Biochemist: The target is a polymer-forming cytoskeletal protein from unclassified Flavobacteriaceae, possibly just one domain of it.

Target sequence: MNNSEISGRYSHIESTTKFKGDIISDADFRIDGELDGNIKTKGKLIVGKSGKLNGTIECDAADIEGLVNGTLKVTNTLSLKSSSKIDGDIYIGKLIVEGGAKFNANCSMRSADRNALKNISKFAKPHEKTA

Starting nanobody, numbered sequentially: QVQLQESGGGSVQAGGSLRLSCVASGSIFFIFLMDWYRQAPGKQRELVAGIDFLDTTEYGDFVKGRFTISRDNAKNTVYLQMDSLKPEDTAVYYCAADIAPKGQDGELYWGHGTQVTVSS

Folding the sequences together gives this model.
């Protein structure tokens, strides 16, 4: 067990490391090596320029410089840097894309209406949005 | 085709407990978050608790320590454990969820509500 990652708020997969499996963390996390699997963190995920991920990312925010094949689920901001390449599906709150970034992905944005819900006197119809 | 169904409401005496459940069903591809709101007669809806897909929680100021939100991702279900209930907690409690169908943005869906009544 790698419990040193729990005591720190920063963890990473170095460029020389290839990991197959699932990672769960509360801390910020950086991937410069290769991950074949899933990562879930409540913090920020950085996939560095040499980083490669095949699988699913779940995180609060992400900066992508490298390669992701699979699914990105990001509560808040996904930032795709100019060297990034994304193939798959993206579920996000906000998307920032630098020129040069490549993505072939379906994008689903979180509804902006939650803040309006906290302050509203008006309702959407409860329950049905599609037939 | 997405539906939210609340259950677990009812009447209790002050100091009592209730557990609300909300099940999401239908054409669900991804759930960003699930919330509980409440509305008493003549008042606006207010957030009681929310939980997102990272299990990050948020609570209304009036809740502080008395209610706990949790979820069962495998069942698309959110729960609200309500302890130390007060008469002022009397309201209709609504489940709401930000759900994305395949290939579409998230939208807010609402349940029909469940009545909670807390008597002295």
């Amino acid at each position: 067990m790698n419990n040193s990652e729990i005591s720190g708020r920063y963890s990473h997969i170095e460029s020389t490391t290839k990991f197959k499996g699932d990672i769960i963390s509360d801390a910020d996390f950086r991937i410069d090596g290769e991950l074949d699997g899933n990562i879930k963190t409540k913090g920020k995920l950085i996939v560095g320029k040499s980083g490669k991920l095949n699988g699913t990312i779940e995180c609060d925010a992400a900066d992508i410089e490298g390669l992701v094949n699979g699914t990105l689920k990001v509560t808040n901001t996904l930032s795709l840097k100019s060297s990034s390449k994304i193939d798959g599906d993206i579920y996000i709150g906000k998307l920032i894309v630098e020129g040069g970034a490549k993505f072939n992905a379906n994008c689903s944005m979180r509804s902006a209406d939650r803040n309006a819900l906290k302050n509203i006197s008006k309702f959407a119809k409860p329950h049905e949005k599609t037939a | 085709q997405v539906q939210l169904q609340e259950s677990g409401g009812g009447s209790v005496q002050a100091g009592g407990s209730l557990r609300l459940s909300c099940v999401a069903s239908g054409s669900i591809f991804f759930i960003f978050l699930m919330d509980w709101y409440r509305q008493a007669p003549g008042k606006q809806r207010e957030l009681v608790a929310g939980i997102d897909f990272l299990d990050t929680t948020e609570y209304g100021d009036f809740v502080k320590g008395r209610f706990t939100i949790s979820r069962d991702n495998a069942k698309n279900t959110v729960y609200l454990q309500m302890d130390s209930l007060k008469p002022e907690d009397t309201a209709v409690y609504y489940c709401a969820a930000d759900i994305a169908p395949k290939g579409q943005d998230g939208e807010l869906y609402w349940g029909h509500g469940t009545q909670v009544t807390v008597s002295s």

Structural biologist: Every structure and binding effect here is computed rather than measured.

Biochemist: What happens with alanine in place of the binder's Leu33 and arginine in place of Lys102?

Structural biologist: A predicted gain, so this becomes the current lead. In CDR1, Ala33 still touches the target's Arg114. In CDR3, Lys102 had no stable partner, whereas Arg102 forms a salt bridge with the target's Asp89. That pairing plausibly helps, though the mutations aren't tested separately.

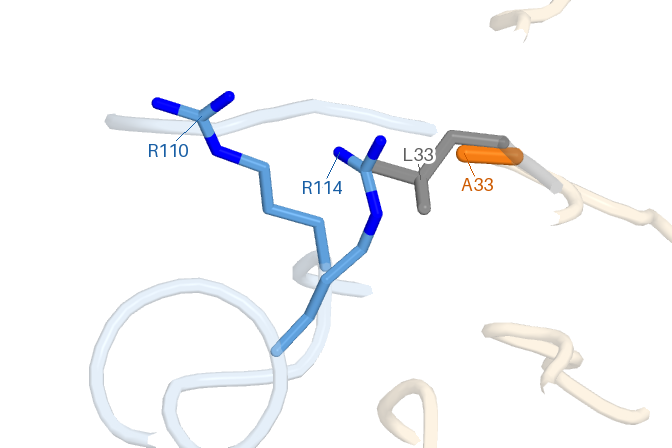
Alanine in place of Leu33 near the target's Arg110 and Arg114, with the old side chain gray, the new one orange and target residues blue. Only one of the repeated predictions is pictured each time, with dashes for its possible hydrogen bonds; only those that persist from model to model count as bonds in the text.

Biochemist: How about glutamate in place of Phe32, asparagine in place of Ala100 and isoleucine in place of Gly106?

Structural biologist: Far inferior by the score, with no reliable binding geometry. Phe32 lay against the target's Tyr91, Ile92, Met109 and Arg110, a largely nonpolar surface that may suit a carboxylate poorly. Gly106 hydrogen-bonded backbone to backbone with the target's Met109, where isoleucine may be too bulky.

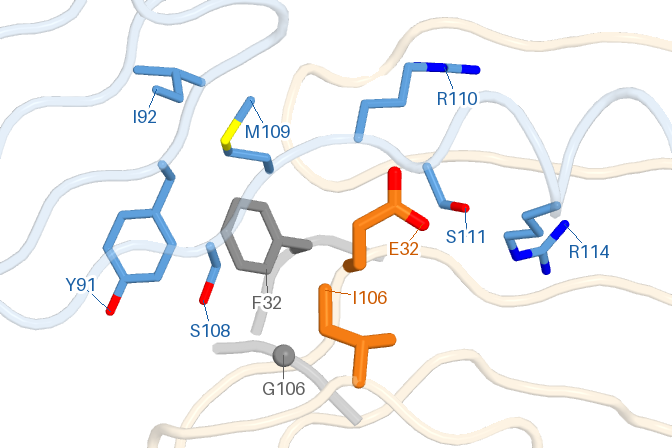
Glutamate in place of Phe32 and isoleucine in place of Gly106, with the target's Tyr91, Ile92, Met109 and Arg110.

Biochemist: And leucine in place of Phe30, tyrosine in place of Leu54, asparagine in place of Asp98 and serine in place of Asp105?

Structural biologist: The modelled interaction gets much weaker. The binder shifts, and Tyr54 in CDR2 leaves leucine's site around the target's Lys40 and Cys59 for Ile92 and Arg110. Leu30 loses the target's Lys73 and Tyr91, while Asn98 and Ser105 give up hydrogen bonds to its Ser111 and Met109.

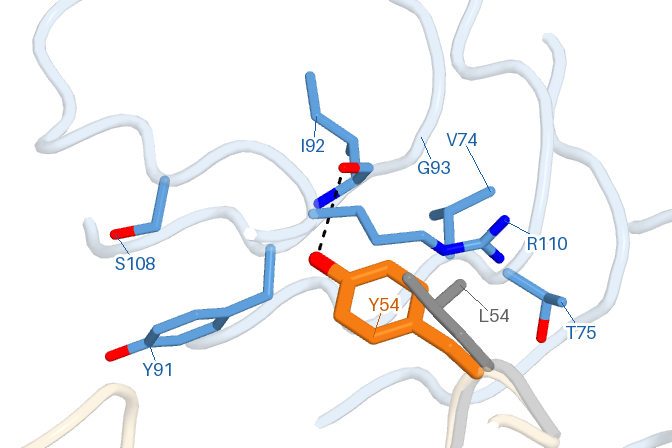
Tyrosine in place of Leu54 near the target's Thr75, Ile92 and Arg110, with the old binder overlaid on the new pose.

Biochemist: What about aspartate in place of Ile28, arginine in place of Thr56 and glutamate in place of Gln104?

Structural biologist: Predicted affinity is higher, and all three join the current lead. Thr56 had no lasting contact, but Arg56 reaches the target's Lys42, pairs with Asp60 and hydrogen-bonds to Thr75. That seems the likeliest contributor, since Asp28 stays unengaged and Glu104 simply keeps a backbone bond to the target's Ser108.

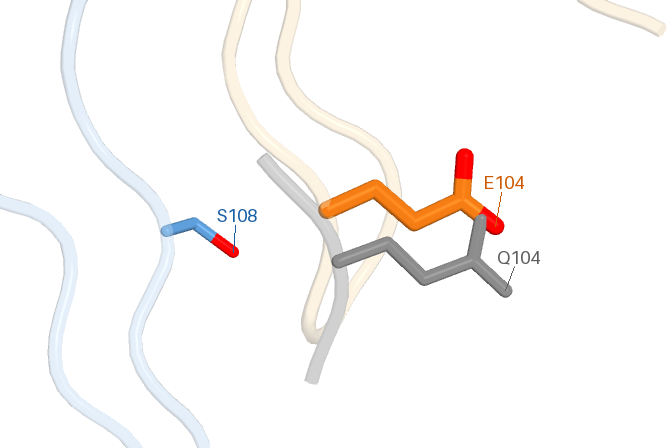
Glutamate in place of Gln104 beside the target's Ser108.

Biochemist: Take tyrosine in place of Phe30, leucine in place of Phe32, phenylalanine in place of Leu54 and arginine in place of Leu108.

Structural biologist: A large predicted loss, and the complex can't be modelled with confidence. Both rings on the target's Tyr91 change, and Phe54 may be too large for leucine's site. Leu108 rested on the target's Asp113 and Arg114, and the latter could repel an arginine.

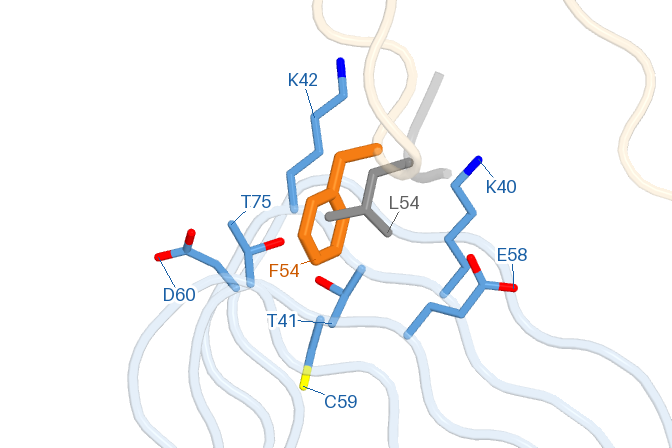
Phenylalanine in place of Leu54, with the target's Lys40, Lys42, Glu58, Cys59 and Asp60.

Biochemist: What do arginine in place of Asp98 and tyrosine in place of Leu108 do?

Structural biologist: The design is far inferior by the score, without a trustworthy placement. Asp98 hydrogen-bonded to the backbone of the target's Ser111, near Arg110, so reversing its charge probably hurts. Tyr108 might also crowd the target's helix around Arg114.

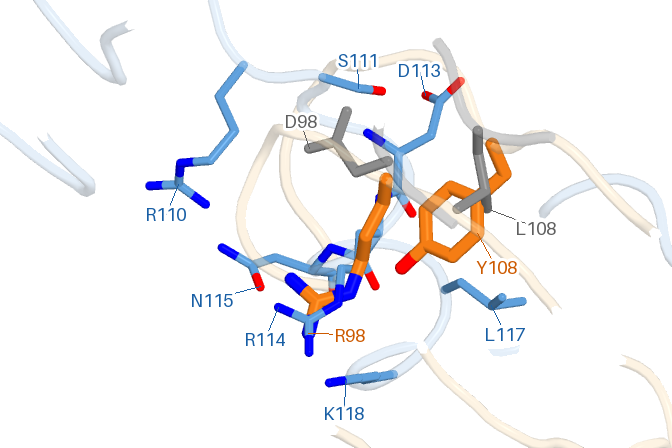
Arginine in place of Asp98 and tyrosine in place of Leu108, overlaid on the earlier pose near the target's Arg110, Ser111 and Arg114.

Biochemist: Suppose we have tryptophan in place of Asp35, alanine in place of Gly103 and leucine in place of Gly106.

Structural biologist: Predicted affinity is much lower. Trp35 finds the target's Leu117, Ser121 and Phe123, but sacrifices aspartate's salt bridges to Arg114 and Lys118. The binder moves, and positions 103 and 106 lose their backbone bonds to the target's Ser108 and Met109. The added packing apparently can't compensate.

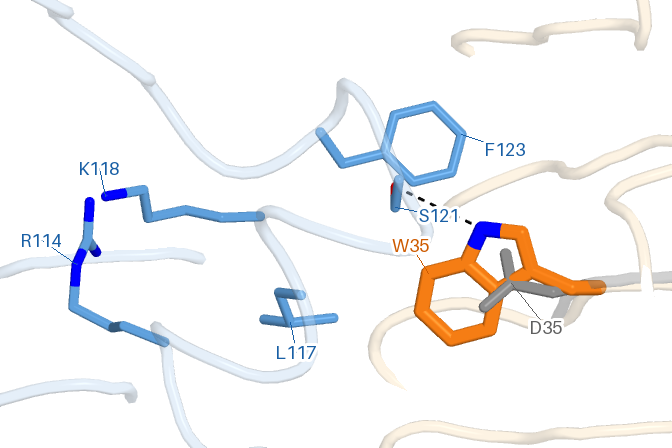
Tryptophan in place of Asp35, with the target's Arg114, Leu117, Lys118, Ser121 and Phe123.

Biochemist: And tyrosine in place of Leu54, proline in place of Asp55 and tyrosine in place of Asp98?

Structural biologist: The modelled interaction weakens greatly, and no dependable pose emerges. Proline can't reproduce Asp55's salt bridge to the target's Lys40, and it restricts the loop's backbone. The acid at binder position 98 goes too, so the cause can't be isolated.

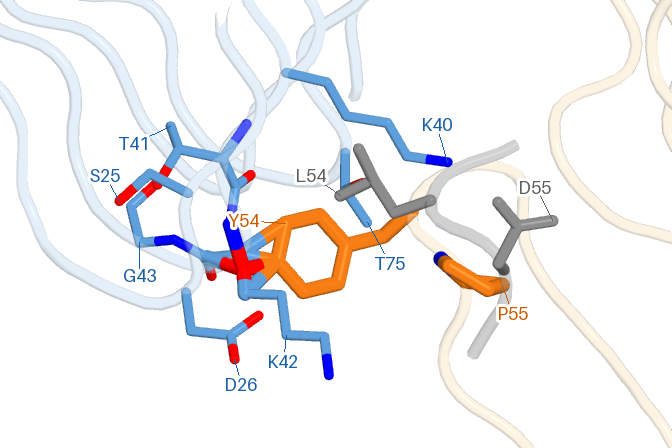
Tyrosine in place of Leu54 and proline in place of Asp55, near the target's Lys40, Thr41 and Lys42.

Biochemist: How does the binder fare with lysine in place of Phe30 and asparagine in place of Gly103?

Structural biologist: It's inferior by the score. Lys30 keeps the target's Tyr91 but loses Lys73, possibly through charge repulsion. Asn103 drops glycine's backbone bond to the target's Ser108, and the binder settles differently.

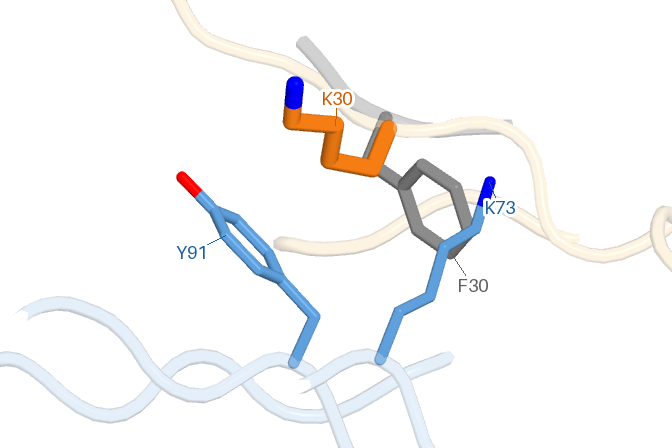
Lysine in place of Phe30, with the target's Lys73 and Tyr91.

Biochemist: What comes of tyrosine in place of Leu54, isoleucine in place of Pro101 and isoleucine in place of Leu108?

Structural biologist: A large predicted loss. Tyr54 hydrogen-bonds to the backbone of the target's Glu58 and Cys59 but leaves Lys40 and Lys42, and the binder's Asp55 loses its salt bridge. Ile101 only grazes the target's Ser108, where proline made a backbone bond. Ile108 keeps its contacts and adds the target's Leu117, so the trouble may lie with the other two.

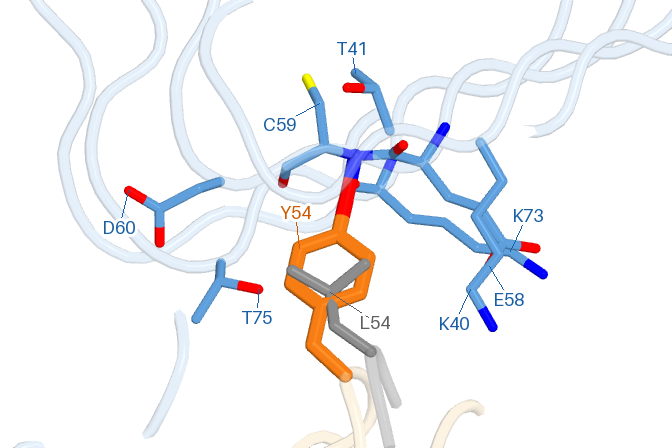
Tyrosine in place of Leu54, with the target's Lys40, Glu58, Cys59, Asp60 and Thr75.

Biochemist: Consider isoleucine in place of Phe30, tryptophan in place of Phe32, arginine in place of Asp52 and histidine in place of Asp98.

Structural biologist: Predicted affinity is far lower, and the binder's position is uncertain. Asp52 only brushed the target's Thr75. Reshaping both rings on the target's Tyr91 and removing the acid near its Ser111 seem likelier causes.

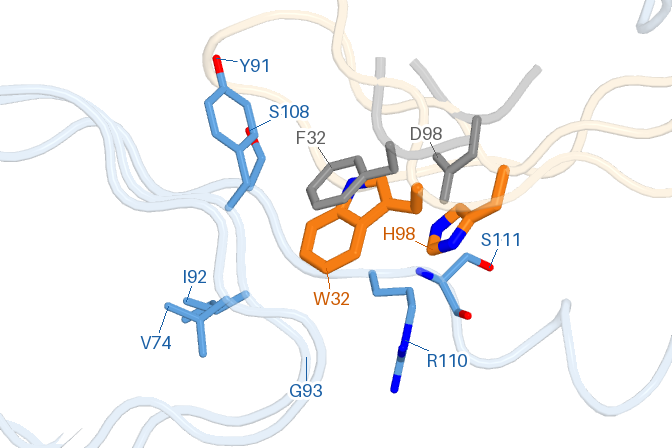
Tryptophan in place of Phe32 and histidine in place of Asp98, with the target's Tyr91, Arg110 and Ser111.

Biochemist: What about glycine in place of Ala33, methionine in place of Phe53, leucine in place of Asp98 and leucine in place of Pro101?

Structural biologist: The modelled interaction becomes much weaker. Gly33 has no side chain to meet the target's Arg114, and Met53 keeps its Glu58, Lys73 and Thr75 but misses Val74. Leu98 touches the target's Arg110 but loses the Ser111 hydrogen bond. Leu101 retains its backbone bond.

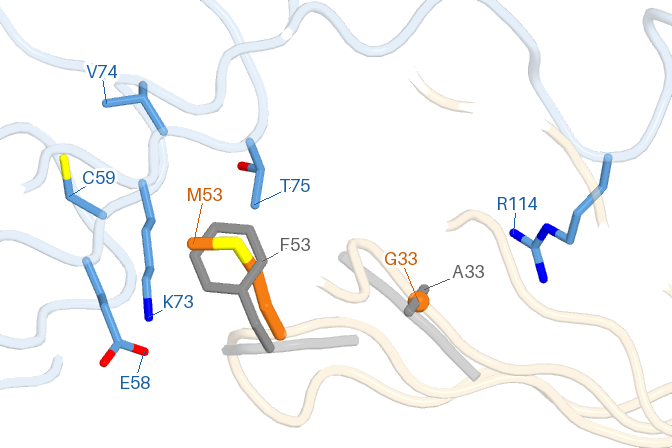
Methionine in place of Phe53 and glycine in place of Ala33, with the target's Lys73, Val74, Thr75 and Arg114.

Biochemist: And glutamate in place of Asp98, valine in place of Glu104, alanine in place of Gly106 and lysine in place of Glu107?

Structural biologist: Superior by the score, so the current lead takes all four. The longer Glu98 keeps the bond to the target's Ser111 and adds a salt bridge to Arg110. Ala106 preserves the backbone bond to the target's Met109 and also touches Arg110. Val104 still bonds through its backbone, and Lys107 hardly makes contact. Better engagement of Arg110 may outweigh some packing lost by the binder's Phe32 and Leu108.

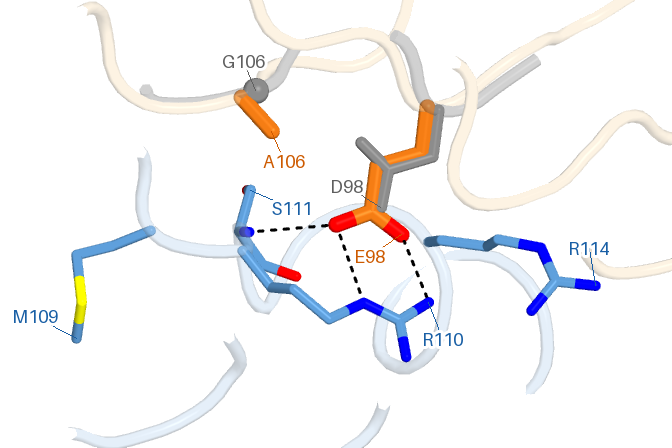
Glutamate in place of Asp98 and alanine in place of Gly106, with the target's Met109, Arg110 and Ser111.

Biochemist: What happens with glutamine in place of Leu54 and tyrosine in place of Gly103?

Structural biologist: Predicted affinity is lower. Gln54 hydrogen-bonds to the target's Thr41 and Thr75, but of leucine's packing partners only Cys59 remains. Tyr103 touches the target's Asn106, while both it and Pro101 lose their backbone bonds to Ser108. The new contacts seem a poor exchange.

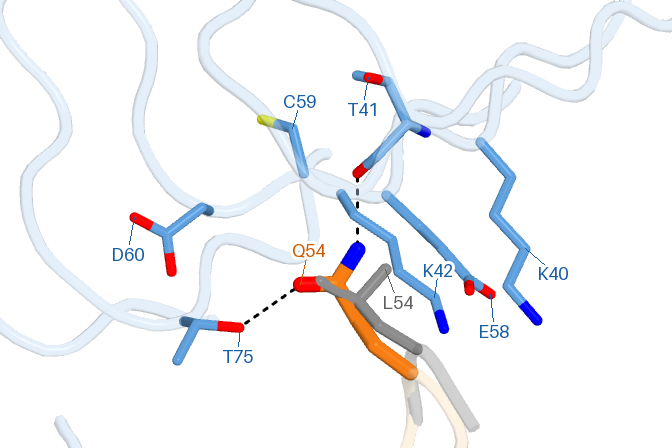
Glutamine in place of Leu54, with the target's Thr41, Cys59 and Thr75.

Biochemist: And leucine in place of Asp55 with glycine in place of Leu108?

Structural biologist: That's a large predicted loss. Leu55 can't form the salt bridge to the target's Lys40, and Gly108 gives up the packing on its Arg114. The binder shifts, and its Ala33, Asp35 and Tyr37 lose packing on the target's helix.

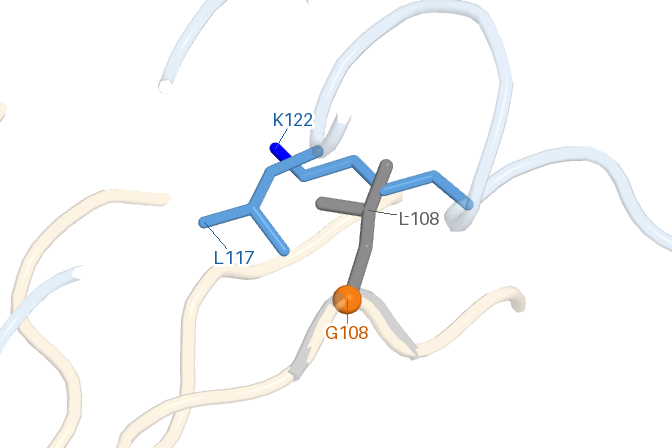
Glycine in place of Leu108 near the target's Leu117 and Lys122, with the old binder overlaid on the new pose.

Biochemist: Which design is best overall?

Structural biologist: The lead from round thirteen, far superior to the start by the score, with a confidently predicted interface. It carries Asp28, Ala33, Arg56, Glu98, Arg102, Val104, Ala106 and Lys107.

Its sequence is: QVQLQESGGGSVQAGGSLRLSCVASGSDFFIFAMDWYRQAPGKQRELVAGIDFLDRTEYGDFVKGRFTISRDNAKNTVYLQMDSLKPEDTAVYYCAAEIAPRGVDAKLYWGHGTQVTVSS

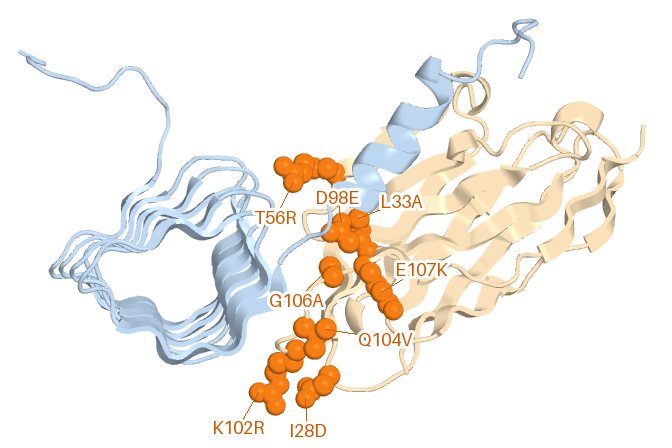
The whole final complex, with the target pale blue, the binder pale orange and side chains that differ from the start as orange spheres.

Biochemist: So what does this target want from a binder?

Structural biologist: The predictions favor matched charges, though mutations always came in groups, so individual roles are inferred. Acids at binder positions 35 and 58 meet the target's Arg114 and Lys118, Asp55 meets its Lys40, and Glu98 its Arg110. Arginines at binder positions 56 and 102 reach the target's Asp60 and Asp89.

For packing, they favor the binder's Phe30 and Phe32 on the target's Tyr91, Phe53 along its Lys73 to Thr75, and Leu54 between its Lys40 and Asp60. Against the target's helix, keep the binder's Ala33, Tyr37, Leu108 and Trp110. CDR3 should preserve its hydrogen bonds to the target's Ser108 and Met109, with Pro101, Gly103, Asp105 and a small residue at 106.

On these predictions, avoid removing the binder's acids at 35, 55 and 98, replacing its Phe30 or Phe32, putting an aromatic or glutamine at 54, or adding bulk at 103 or beyond alanine at 106.